# Fitting a nanobody to a CENP-V/GFA domain

The surface this nanobody covered was a patchwork of short strands and loops, with exposed backbone, methionines and an aromatic-rich stretch near the C-terminus. It belonged to a CENP-V/GFA domain-containing protein. Every structure and outcome here came from computational prediction, with nothing measured in an assay.

Target sequence: MPEARTYHGQCHCGAVRYEATTDLSSLADCNCSRCRRLGWIMQSLPAENFRLISGEDRLTLYHFNTMGIDHLFCATCGIESFARGHDGEGRELVMINVNCLEDAPPVDRAAISHWDGASF

Starting nanobody: EVQLVESGGGLVQPGGSLRLSCAASGGTSDYYAIGWFRQAPGKEREFVAAIFEIFGLYAYADSVKGRFTISADNSKNTAYLQMNSLKPEDTAVYYCAKSDSDGRTDWGQGTLVTVSS

Structure prediction before any mutation:
């Protein structure tokens, strides 16, 4: 199960759909004020491994904090199925919400790293 | 317990540069995030820059974008903040913070940066 695979993700109502190619090897959650309310488990991937299939016009952008993360949620059902950011060379990254993947194996909770975003 | 020690602060003229370092001592943890914060007299501590290593994500406060660069050398357990084009409003005590995989955050004691004619 360490090999990268293409998974299909979506918001709850299905208006936002995407494909993500990843080995799910770097799962993390965060205790910051937004992430704790959202409850998501994140996996980062390069933008070339992410393809938005539909629903770009159904996304609402939210910035909180100056961190340069584009939080994107479905305007209909409210689910943040992915977010966008950048690496140290300015290349685009996508952070997917693993709970939104329709065909992923169950998450090993012991493998999740816990980011202390509340202190940052 | 891991201790973080900042260095590289000092007095510099406007437009000048400084490079801050943050070294870990007294043991090691696998850190997932590295950050720099600053606190000016009479103000709240504010975010400056961070690397979220679990994501490969780099972030900067709007007030420092294009002027400051955060980096890390994991072989030396050291993080850096390169500060260019310094302004008087950058005067503050700069603190390093590192978070581990258990969600614990370690803080340094701070290093003073003064930008003044």
């Amino acid at each position: 199960m360490p090999e990268a695979r293409t998974y299909h993700g979506q918001c709850h109502c299905g208006a936002v759909r995407y494909e993500a190619t990843t080995d799910l090897s770097s799962l993390a959650d965060c205790n910051c004020s937004r992430c704790r309310r959202l409850g998501w488990i994140m996996q980062s991937l390069p933008a070339e491994n992410f393809r938005l299939i539909s629903g770009e016009d159904r996304l609402t952008l939210y910035h909180f904090n100056t961190m340069g993360i584009d939080h994107l949620f479905c305007a209909t059902c409210g689910i943040e199925s992915f977010a966008r950011g950048h690496d140290g060379e300015g290349r685009e990254l996508v952070m997917i919400n693993v709970n939104c993947l329709e065909d992923a194996p169950p998450v090993d909770r012991a493998a999740i790293s816990h980011w202390d975003g509340a202190s940052f | 317990e891991v201790q973080l020690v900042e260095s590289g602060g000092g007095l510099v003229q406007p437009g000048g540069s400084l490079r801050l370092s943050c070294a870990a001592s007294g043991g090691t943890s696998d850190y997932y995030a590295i950050g720099w914060f600053r606190q000016a007299p009479g103000k709240e501590r504010e975010f400056v820059a961070a690397i979220f290593e679990i994501f490969g994500l780099y972030a900067y406060a709007d007030s420092v974008k294009g002027r400051f660069t955060i980096s890390a050398d994991n072989s030396k357990n050291t993080a850096y903040l390169q500060m260019n084009s310094l302004k008087p409003e950058d005067t503050a005590v700069y603190y390093c913070a590192k978070s581990d995989s258990d969600g614990r955050t370690d803080w340094g004691q701070g290093t003073l940066v003064t930008v003044s004619s």

Numbering runs sequentially along each chain, without an antibody scheme. Edits always refer to the binder, and target residues are identified as such.

At the start, the binder's CDR2 loop lay across target Ala28, Met42, Ser44 and His86. CDR3 hydrogen-bonded to the backbone of target His114, while CDR1 and the framework helped surround target Phe120. Each variant was built on the baseline, the best design so far, and its edits were kept only if it became the new baseline.

## 1. Positions 33 and 52

Changing alanine 33 to glutamate and phenylalanine 52 to leucine left predicted binding unchanged. In CDR1, Glu33 added hydrogen bonds to target Trp115 and Asp116. In CDR2, the smaller Leu52 kept target Trp115 but lost Met67 and Phe120. Gains and losses may have cancelled.

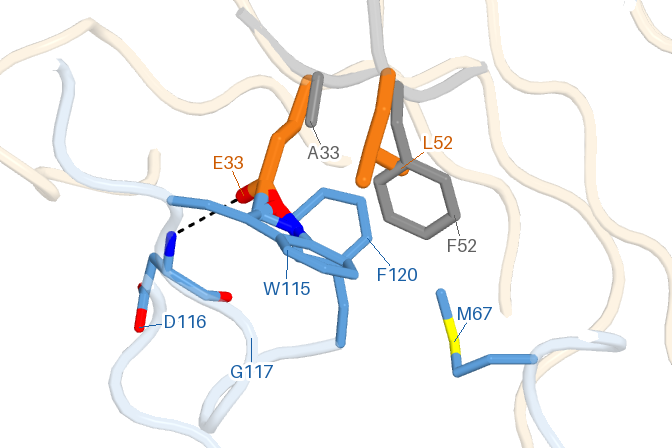
Alanine 33 to glutamate and phenylalanine 52 to leucine near target Met67, Trp115 and Phe120, with old side chains gray, new ones orange and target residues blue. These views use one predicted model apiece and draw its polar contacts as dashes; the text follows the consensus of the predictions, so the two can differ.

## 2. Positions 33 and 101

Alanine 33 to valine with serine 101 to threonine made no real difference to predicted binding. Val33 reached target Trp115, and Thr101 in CDR3 touched target Ser113. Binder Tyr32 and Ala50 lost contacts, so the added carbons seemed merely to redistribute packing.

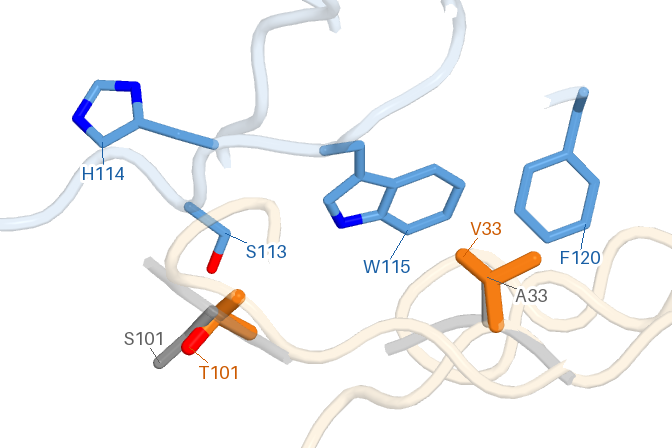
Alanine 33 to valine and serine 101 to threonine near target Ser113, His114 and Trp115.

## 3. Positions 52 and 103

With phenylalanine 52 to isoleucine and glycine 103 to tyrosine, predicted binding improved greatly. Gly103 in CDR3 had offered only a backbone hydrogen bond to target His114. Tyrosine kept it, added hydrogen bonds to target Asp29 and His114, and packed against Asn31, His114 and Trp115. A ring with a polar tip suits such mixed surroundings.

Ile52 retained only target Trp115, as leucine had, so tyrosine was the likelier contributor, though it was not tested alone. This variant became the baseline.

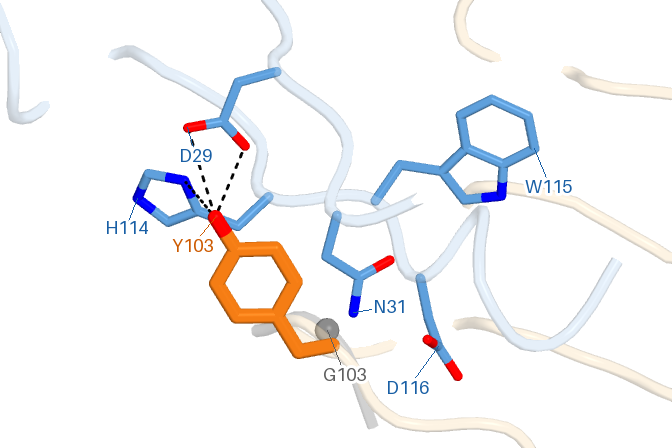
Glycine 103 to tyrosine among target Asp29, Asn31, His114 and Trp115.

## 4. Positions 32 and 101

Tyrosine 32 to leucine and serine 101 to asparagine improved predicted binding. In CDR1, Leu32 kept the old ring's contacts with target Ser113 and Trp115 but released His114. Ser101 had by now been only grazing target His114, whereas the longer asparagine hydrogen-bonded to its backbone. Binder Tyr103 also packed against target Asp29 and Asp116. Both edits entered the baseline.

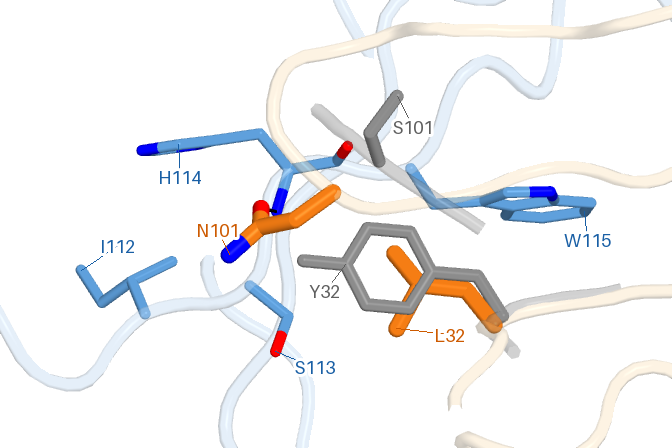
Tyrosine 32 to leucine and serine 101 to asparagine beside target Ser113, His114 and Trp115.

## 5. Positions 28 and 102

Predicted binding held steady after threonine 28 to serine and aspartate 102 to glycine. Position 28 in CDR1 had no stable contact either way. Gly102 in CDR3 preserved the backbone hydrogen bond to target His114, suggesting the aspartate side chain was dispensable.

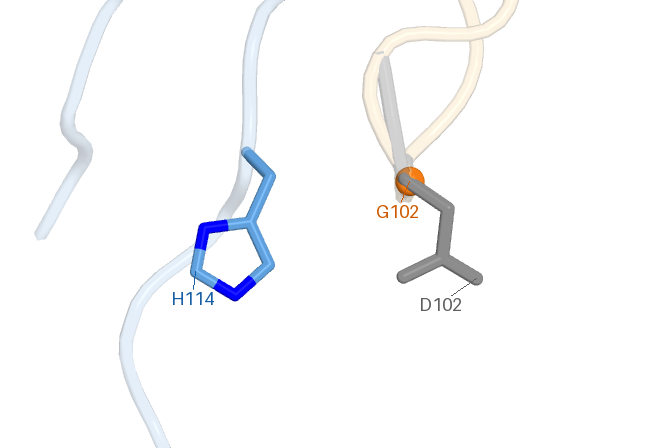
Aspartate 102 to glycine beside target His114.

## 6. Positions 35, 52, 58 and 103

Glycine 35 to serine, isoleucine 52 to proline, tyrosine 58 to leucine and tyrosine 103 to phenylalanine sharply reduced predicted binding. In CDR2, Pro52 lost target Trp115, and Leu58 lost the hold on target His86, Asp87 and Gly88. Without a hydroxyl, Phe103 no longer bonded to target Asp29. Ser35 in CDR1 stayed peripheral. The blame could not be divided.

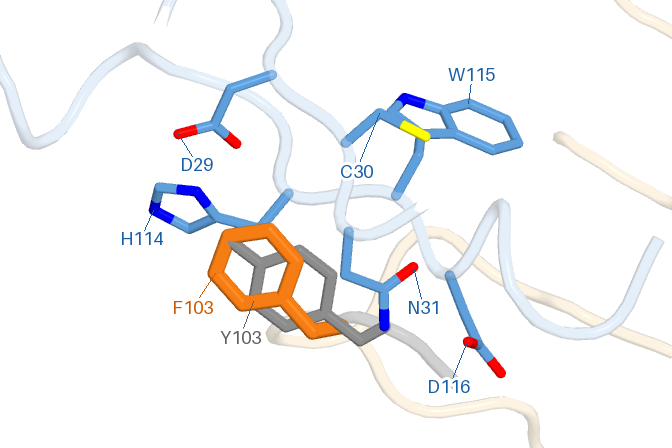
Tyrosine 103 to phenylalanine near target Asp29, Asn31 and His114.

## 7. Positions 57 and 101–103

Leucine 57 to valine, asparagine 101 to aspartate, aspartate 102 to serine and tyrosine 103 to serine reduced predicted binding. Val57 in CDR2 traded target Ile69, Gly85 and His86 for Met95. Asp101 and Ser103 still bonded to the backbone of target His114, while Ser102 barely reached it. The tyrosine's broad packing disappeared, a plausible cause.

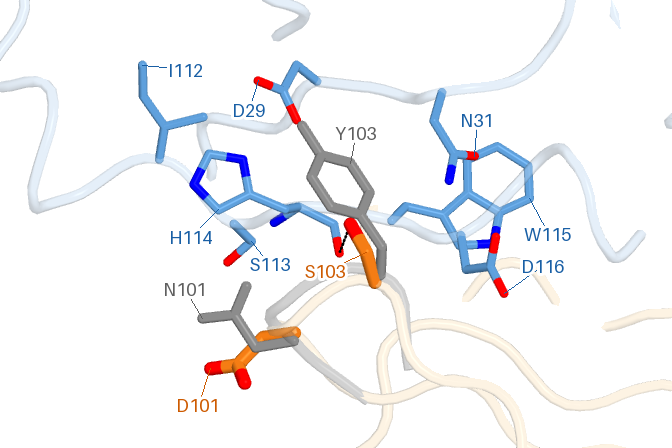
Tyrosine 103 to serine and asparagine 101 to aspartate near target Asp29, His114 and Trp115.

## 8. Positions 55, 56, 102 and 103

Predicted binding fell with phenylalanine 55 to leucine, glycine 56 to methionine, aspartate 102 to glycine and tyrosine 103 to glycine. In CDR2, Leu55 lost target Ala28, while Met56 gained target Ser44 and Leu93. The new CDR3 glycines only brushed the target. Since Gly102 had been tolerated, the missing rings were likelier causes.

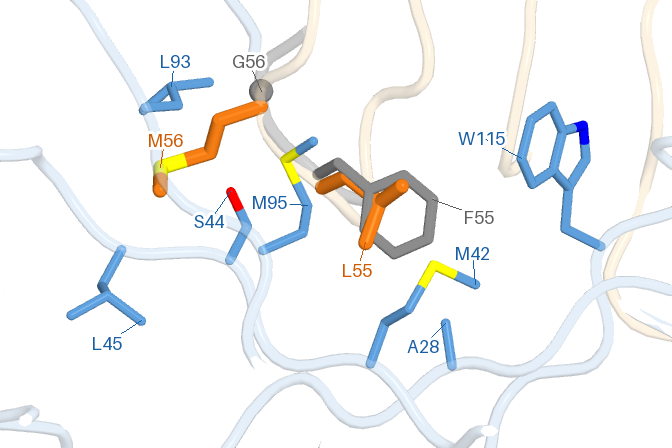
Phenylalanine 55 to leucine and glycine 56 to methionine near target Ala28, Ser44 and Leu93.

## 9. Positions 97 and 102

Alanine 97 to asparagine with aspartate 102 to leucine reduced predicted binding severely. Leu102 lost the backbone bond to target His114, and binder Tyr103 stopped packing against target Asp29. At the base of CDR3, position 97 only skimmed target Phe120 before and after. These modest shifts did not explain so large a drop.

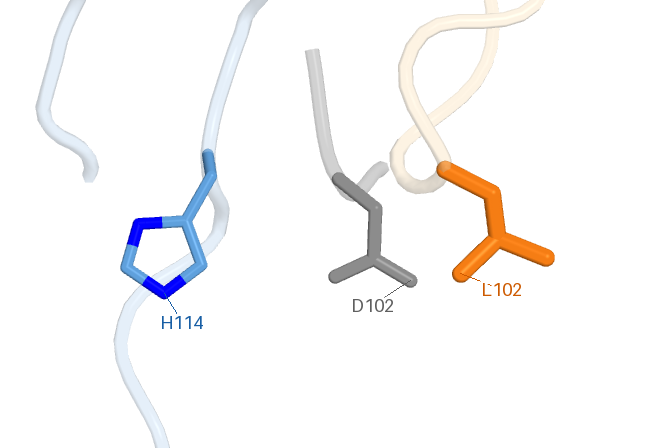
Aspartate 102 to leucine beside target His114.

## 10. Positions 33 and 102

Alanine 33 to glycine and aspartate 102 to glycine left predicted binding where it was. Gly33 gave up packing against target Trp115 and Phe120, but binder Ser99 moved against Trp115, perhaps compensating. Gly102 kept its backbone bond.

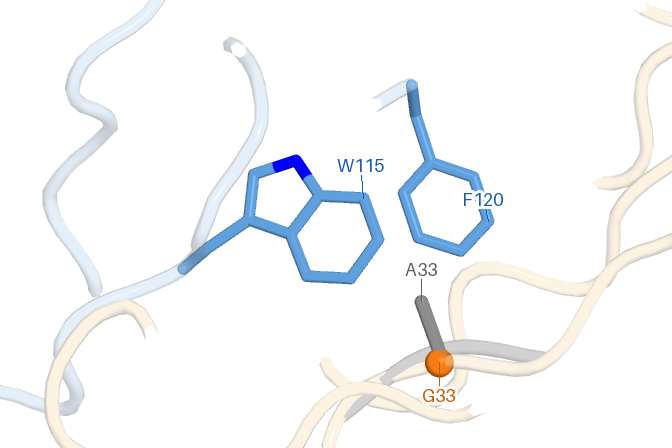
Alanine 33 to glycine near target Trp115 and Phe120.

## 11. Positions 34, 100, 103 and 105

Isoleucine 34 to threonine, aspartate 100 to glycine, tyrosine 103 to asparagine and threonine 105 to alanine lowered predicted binding. Positions 34 and 100 remained marginal. Asn103 still touched target Asn31 and His114 but fell short of Asp29. Later in CDR3, Ala105 lost target Ser119 and bonded to Asp116 only through its backbone. Shorter side chains apparently covered this patch less well.

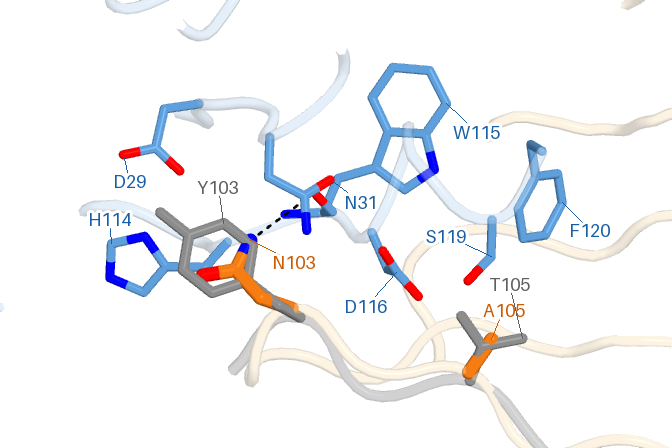
Tyrosine 103 to asparagine and threonine 105 to alanine near target Asp29, Asp116 and Ser119.

## 12. Positions 33, 52, 56 and 57

Alanine 33 to valine, isoleucine 52 to valine, glycine 56 to lysine and leucine 57 to histidine reduced predicted binding. The valines preserved existing contacts, and Lys56 hardly engaged the target. His57 added hydrogen bonds to the backbone of target Met67 and His86. The contacts offered no clear reason for the decline.

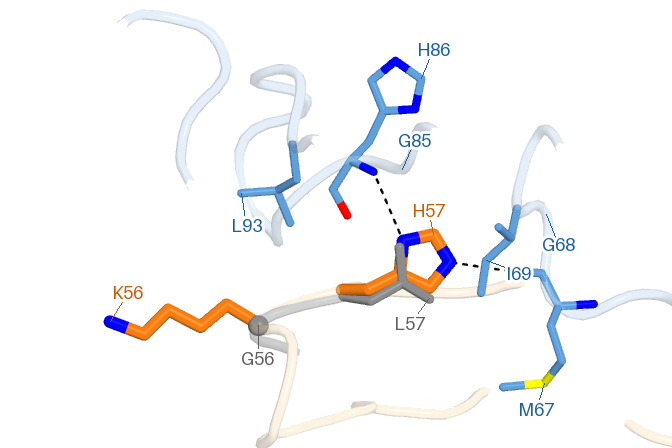
Leucine 57 to histidine and glycine 56 to lysine near target Met67, Ile69 and His86.

## 13. Positions 34, 55, 56 and 58

Isoleucine 34 to threonine, phenylalanine 55 to tyrosine, glycine 56 to proline and tyrosine 58 to phenylalanine weakened predicted binding. Tyr55 gained a hydrogen bond to target Trp115 but stopped packing against Ala28 and Ser44. Phe58 lost the backbone bond to target His86 and contact with Asp87. Thr34 and Pro56 touched little, though the rigid proline may have reshaped CDR2.

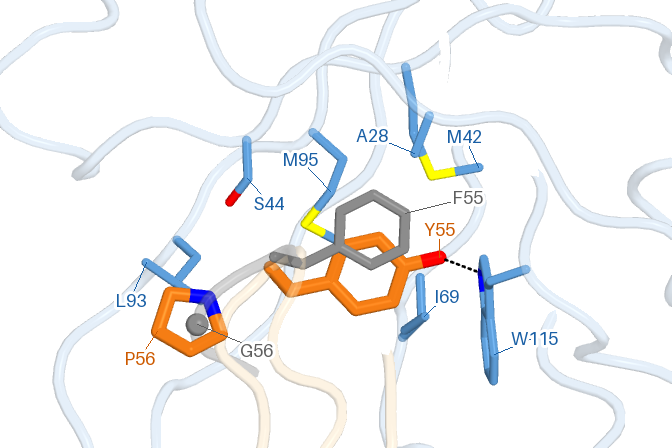
Phenylalanine 55 to tyrosine and glycine 56 to proline near target Ala28, Ser44 and Trp115.

## 14. Positions 55 and 59

A large reduction in predicted binding followed phenylalanine 55 to proline and alanine 59 to aspartate. Pro55 lost target Ala28, Met42 and Trp115, along with the backbone bond to Ser44. Proline lacks both the ring's reach and a backbone NH. Asp59 in CDR2 bonded to the backbone of target Met67, but placing a charge beside that hydrophobic residue may also have been costly.

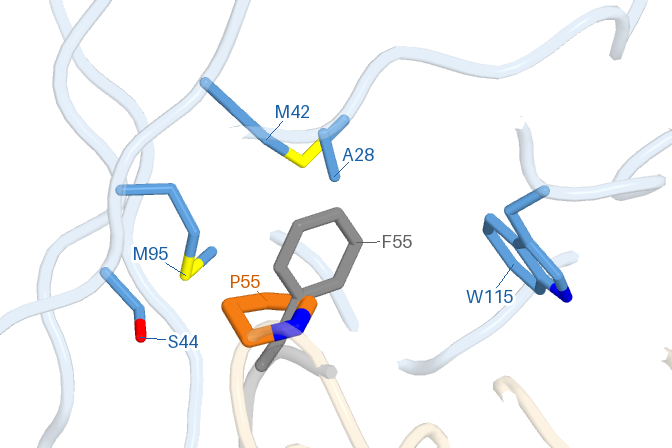
Phenylalanine 55 to proline near target Met42, Ser44 and Met95.

## 15. Positions 32, 52, 56 and 104

Leucine 32 to arginine, isoleucine 52 to valine, glycine 56 to lysine and arginine 104 to isoleucine greatly reduced predicted binding. The complex could not be modelled reliably, so new contacts were unknown. Leu32 had rested against target Ser113 and Trp115, where a long, charged arginine might fit poorly. Arg104 in CDR3 had only grazed target Asp116.

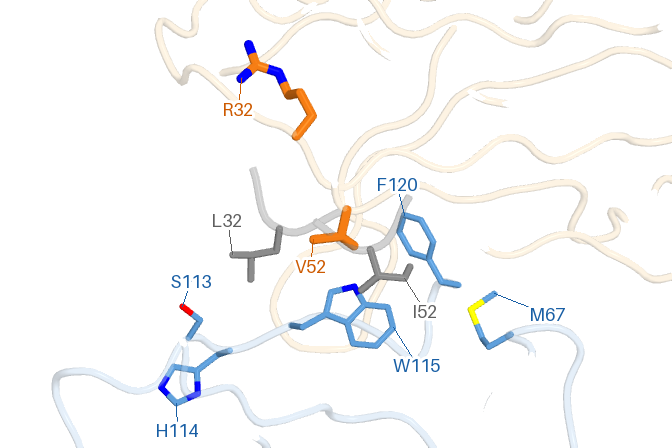
Leucine 32 to arginine and isoleucine 52 to valine, laid onto the baseline's pose near target Ser113 and Trp115.

## 16. Positions 33 and 34

Alanine 33 to glycine with isoleucine 34 to valine left predicted binding unchanged. Gly33 again shed its packing as binder Ser99 met target Trp115. Val34, like isoleucine, scarcely touched target Phe120. This part of CDR1 appeared to tolerate trimming.

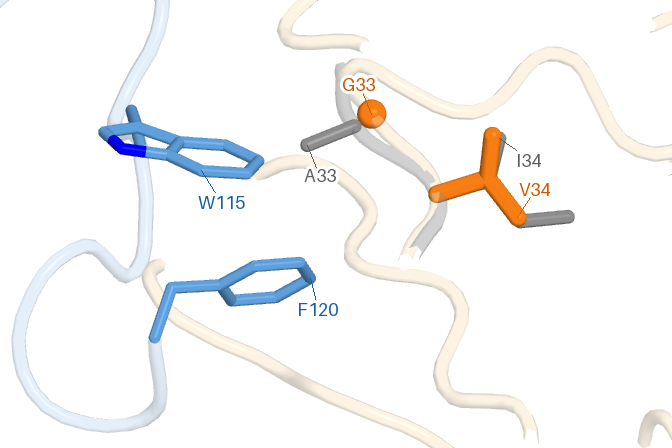
Alanine 33 to glycine and isoleucine 34 to valine near target Trp115 and Phe120.

## 17. Positions 33, 34, 53 and 57

Alanine 33 to glycine, isoleucine 34 to valine, glutamate 53 to arginine and leucine 57 to valine improved predicted binding. The first pair had been neutral, pointing to the CDR2 edits. Val57 exchanged target Ile69, Gly85 and His86 for hydrophobic Met95, as in variant 7, where other edits may have masked any benefit.

Position 53 made no stable contact, although reversing its charge might suit this acidic target. The gain came despite binder Asp102 losing its backbone bond to target His114. All four edits joined the baseline.

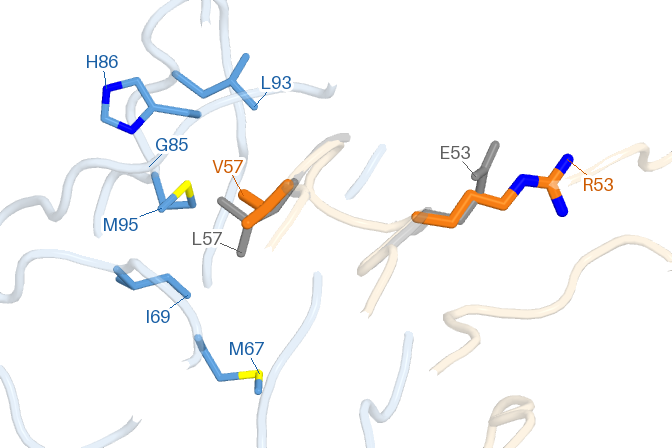
Leucine 57 to valine and glutamate 53 to arginine, shown with target Ile69, His86 and Met95.

## 18. Positions 57, 58, 101 and 105

Predicted binding dropped after valine 57 to alanine, tyrosine 58 to asparagine, asparagine 101 to aspartate and threonine 105 to serine. Positions 58, 101 and 105 kept their hydrogen bonds, but the four residues lost packing against target Met95, Asp87, Ser113 and Ser119, respectively. Hydrogen bonds alone seemed insufficient.

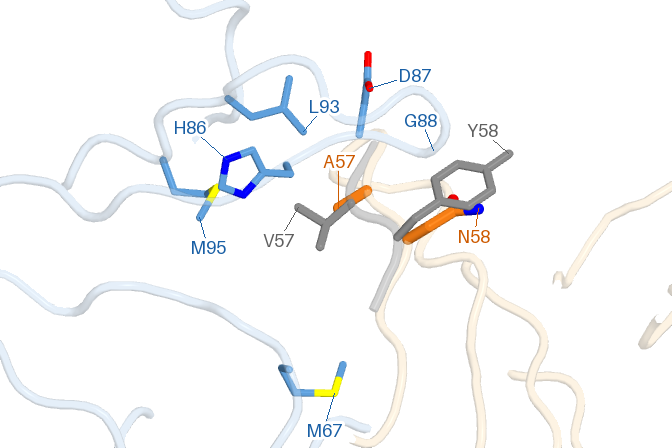
Tyrosine 58 to asparagine and valine 57 to alanine near target His86, Asp87 and Met95.

## 19. Positions 34 and 35

Valine 34 to leucine and glycine 35 to leucine reduced predicted binding. Leu34 made no lasting contact. Leu35 packed against target Phe120, which glycine had barely reached, but binder Ala50 lost that same partner. The added bulk may have displaced existing packing.

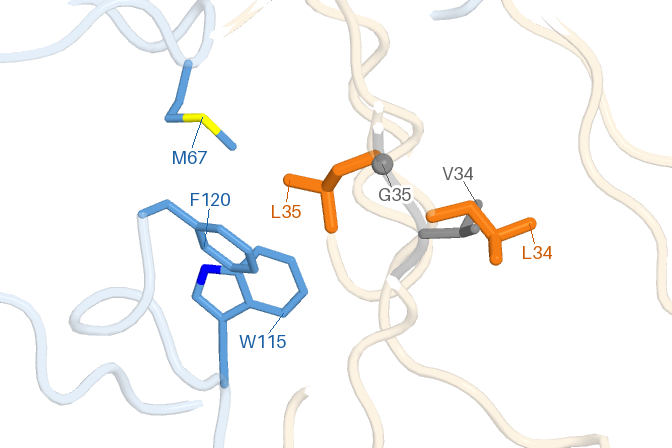
Glycine 35 to leucine and valine 34 to leucine near target Trp115 and Phe120.

## What this target wants

Variant 17 was the best overall, with a confidently modelled interface and predicted binding greatly improved over the start. It carried Leu32, Gly33, Val34, Ile52, Arg53, Val57, Asn101 and Tyr103.

Final nanobody: EVQLVESGGGLVQPGGSLRLSCAASGGTSDYLGVGWFRQAPGKEREFVAAIIRIFGVYAYADSVKGRFTISADNSKNTAYLQMNSLKPEDTAVYYCAKSDNDYRTDWGQGTLVTVSS

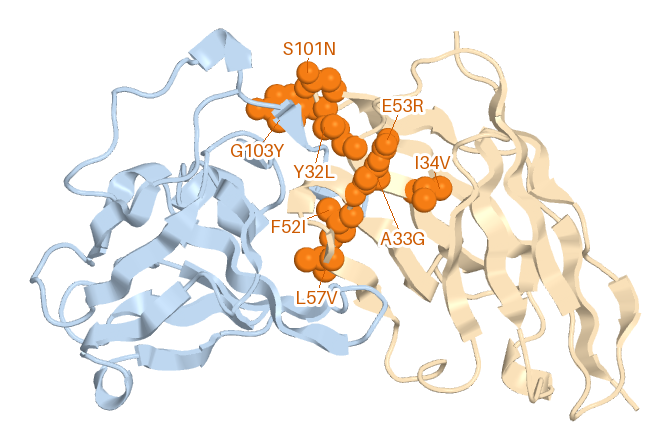
The final complex, with the target pale blue, the binder pale orange and side chains that differ from the start as orange spheres.

The predictions favored tyrosine at binder position 103, bridging target Asp29 and the His114–Asp116 stretch. They also favored Phe55 against target Ala28, Met42, Ser44 and Met95, and Tyr58 along target His86–Gly88. Every variant replacing one of these rings reduced predicted binding, though always alongside other edits.

Around them, the preferred design placed aliphatic Leu32 and Ile52 against target Trp115, and Val57 against target Met95. Neutral, polar Asn101 and Thr105 combined packing with hydrogen bonds to target His114 and Asp116, respectively. Binder Phe37 and Ala50 cradled target Phe120, while Phe47 and Ala59 covered target Met67.

Position 33 was permissive, and position 102 accepted glycine. With the same caution about combined edits, the predictions argued against prolines in CDR2, replacing Gly56, adding bulk at 35, and giving up close packing for an extra hydrogen bond.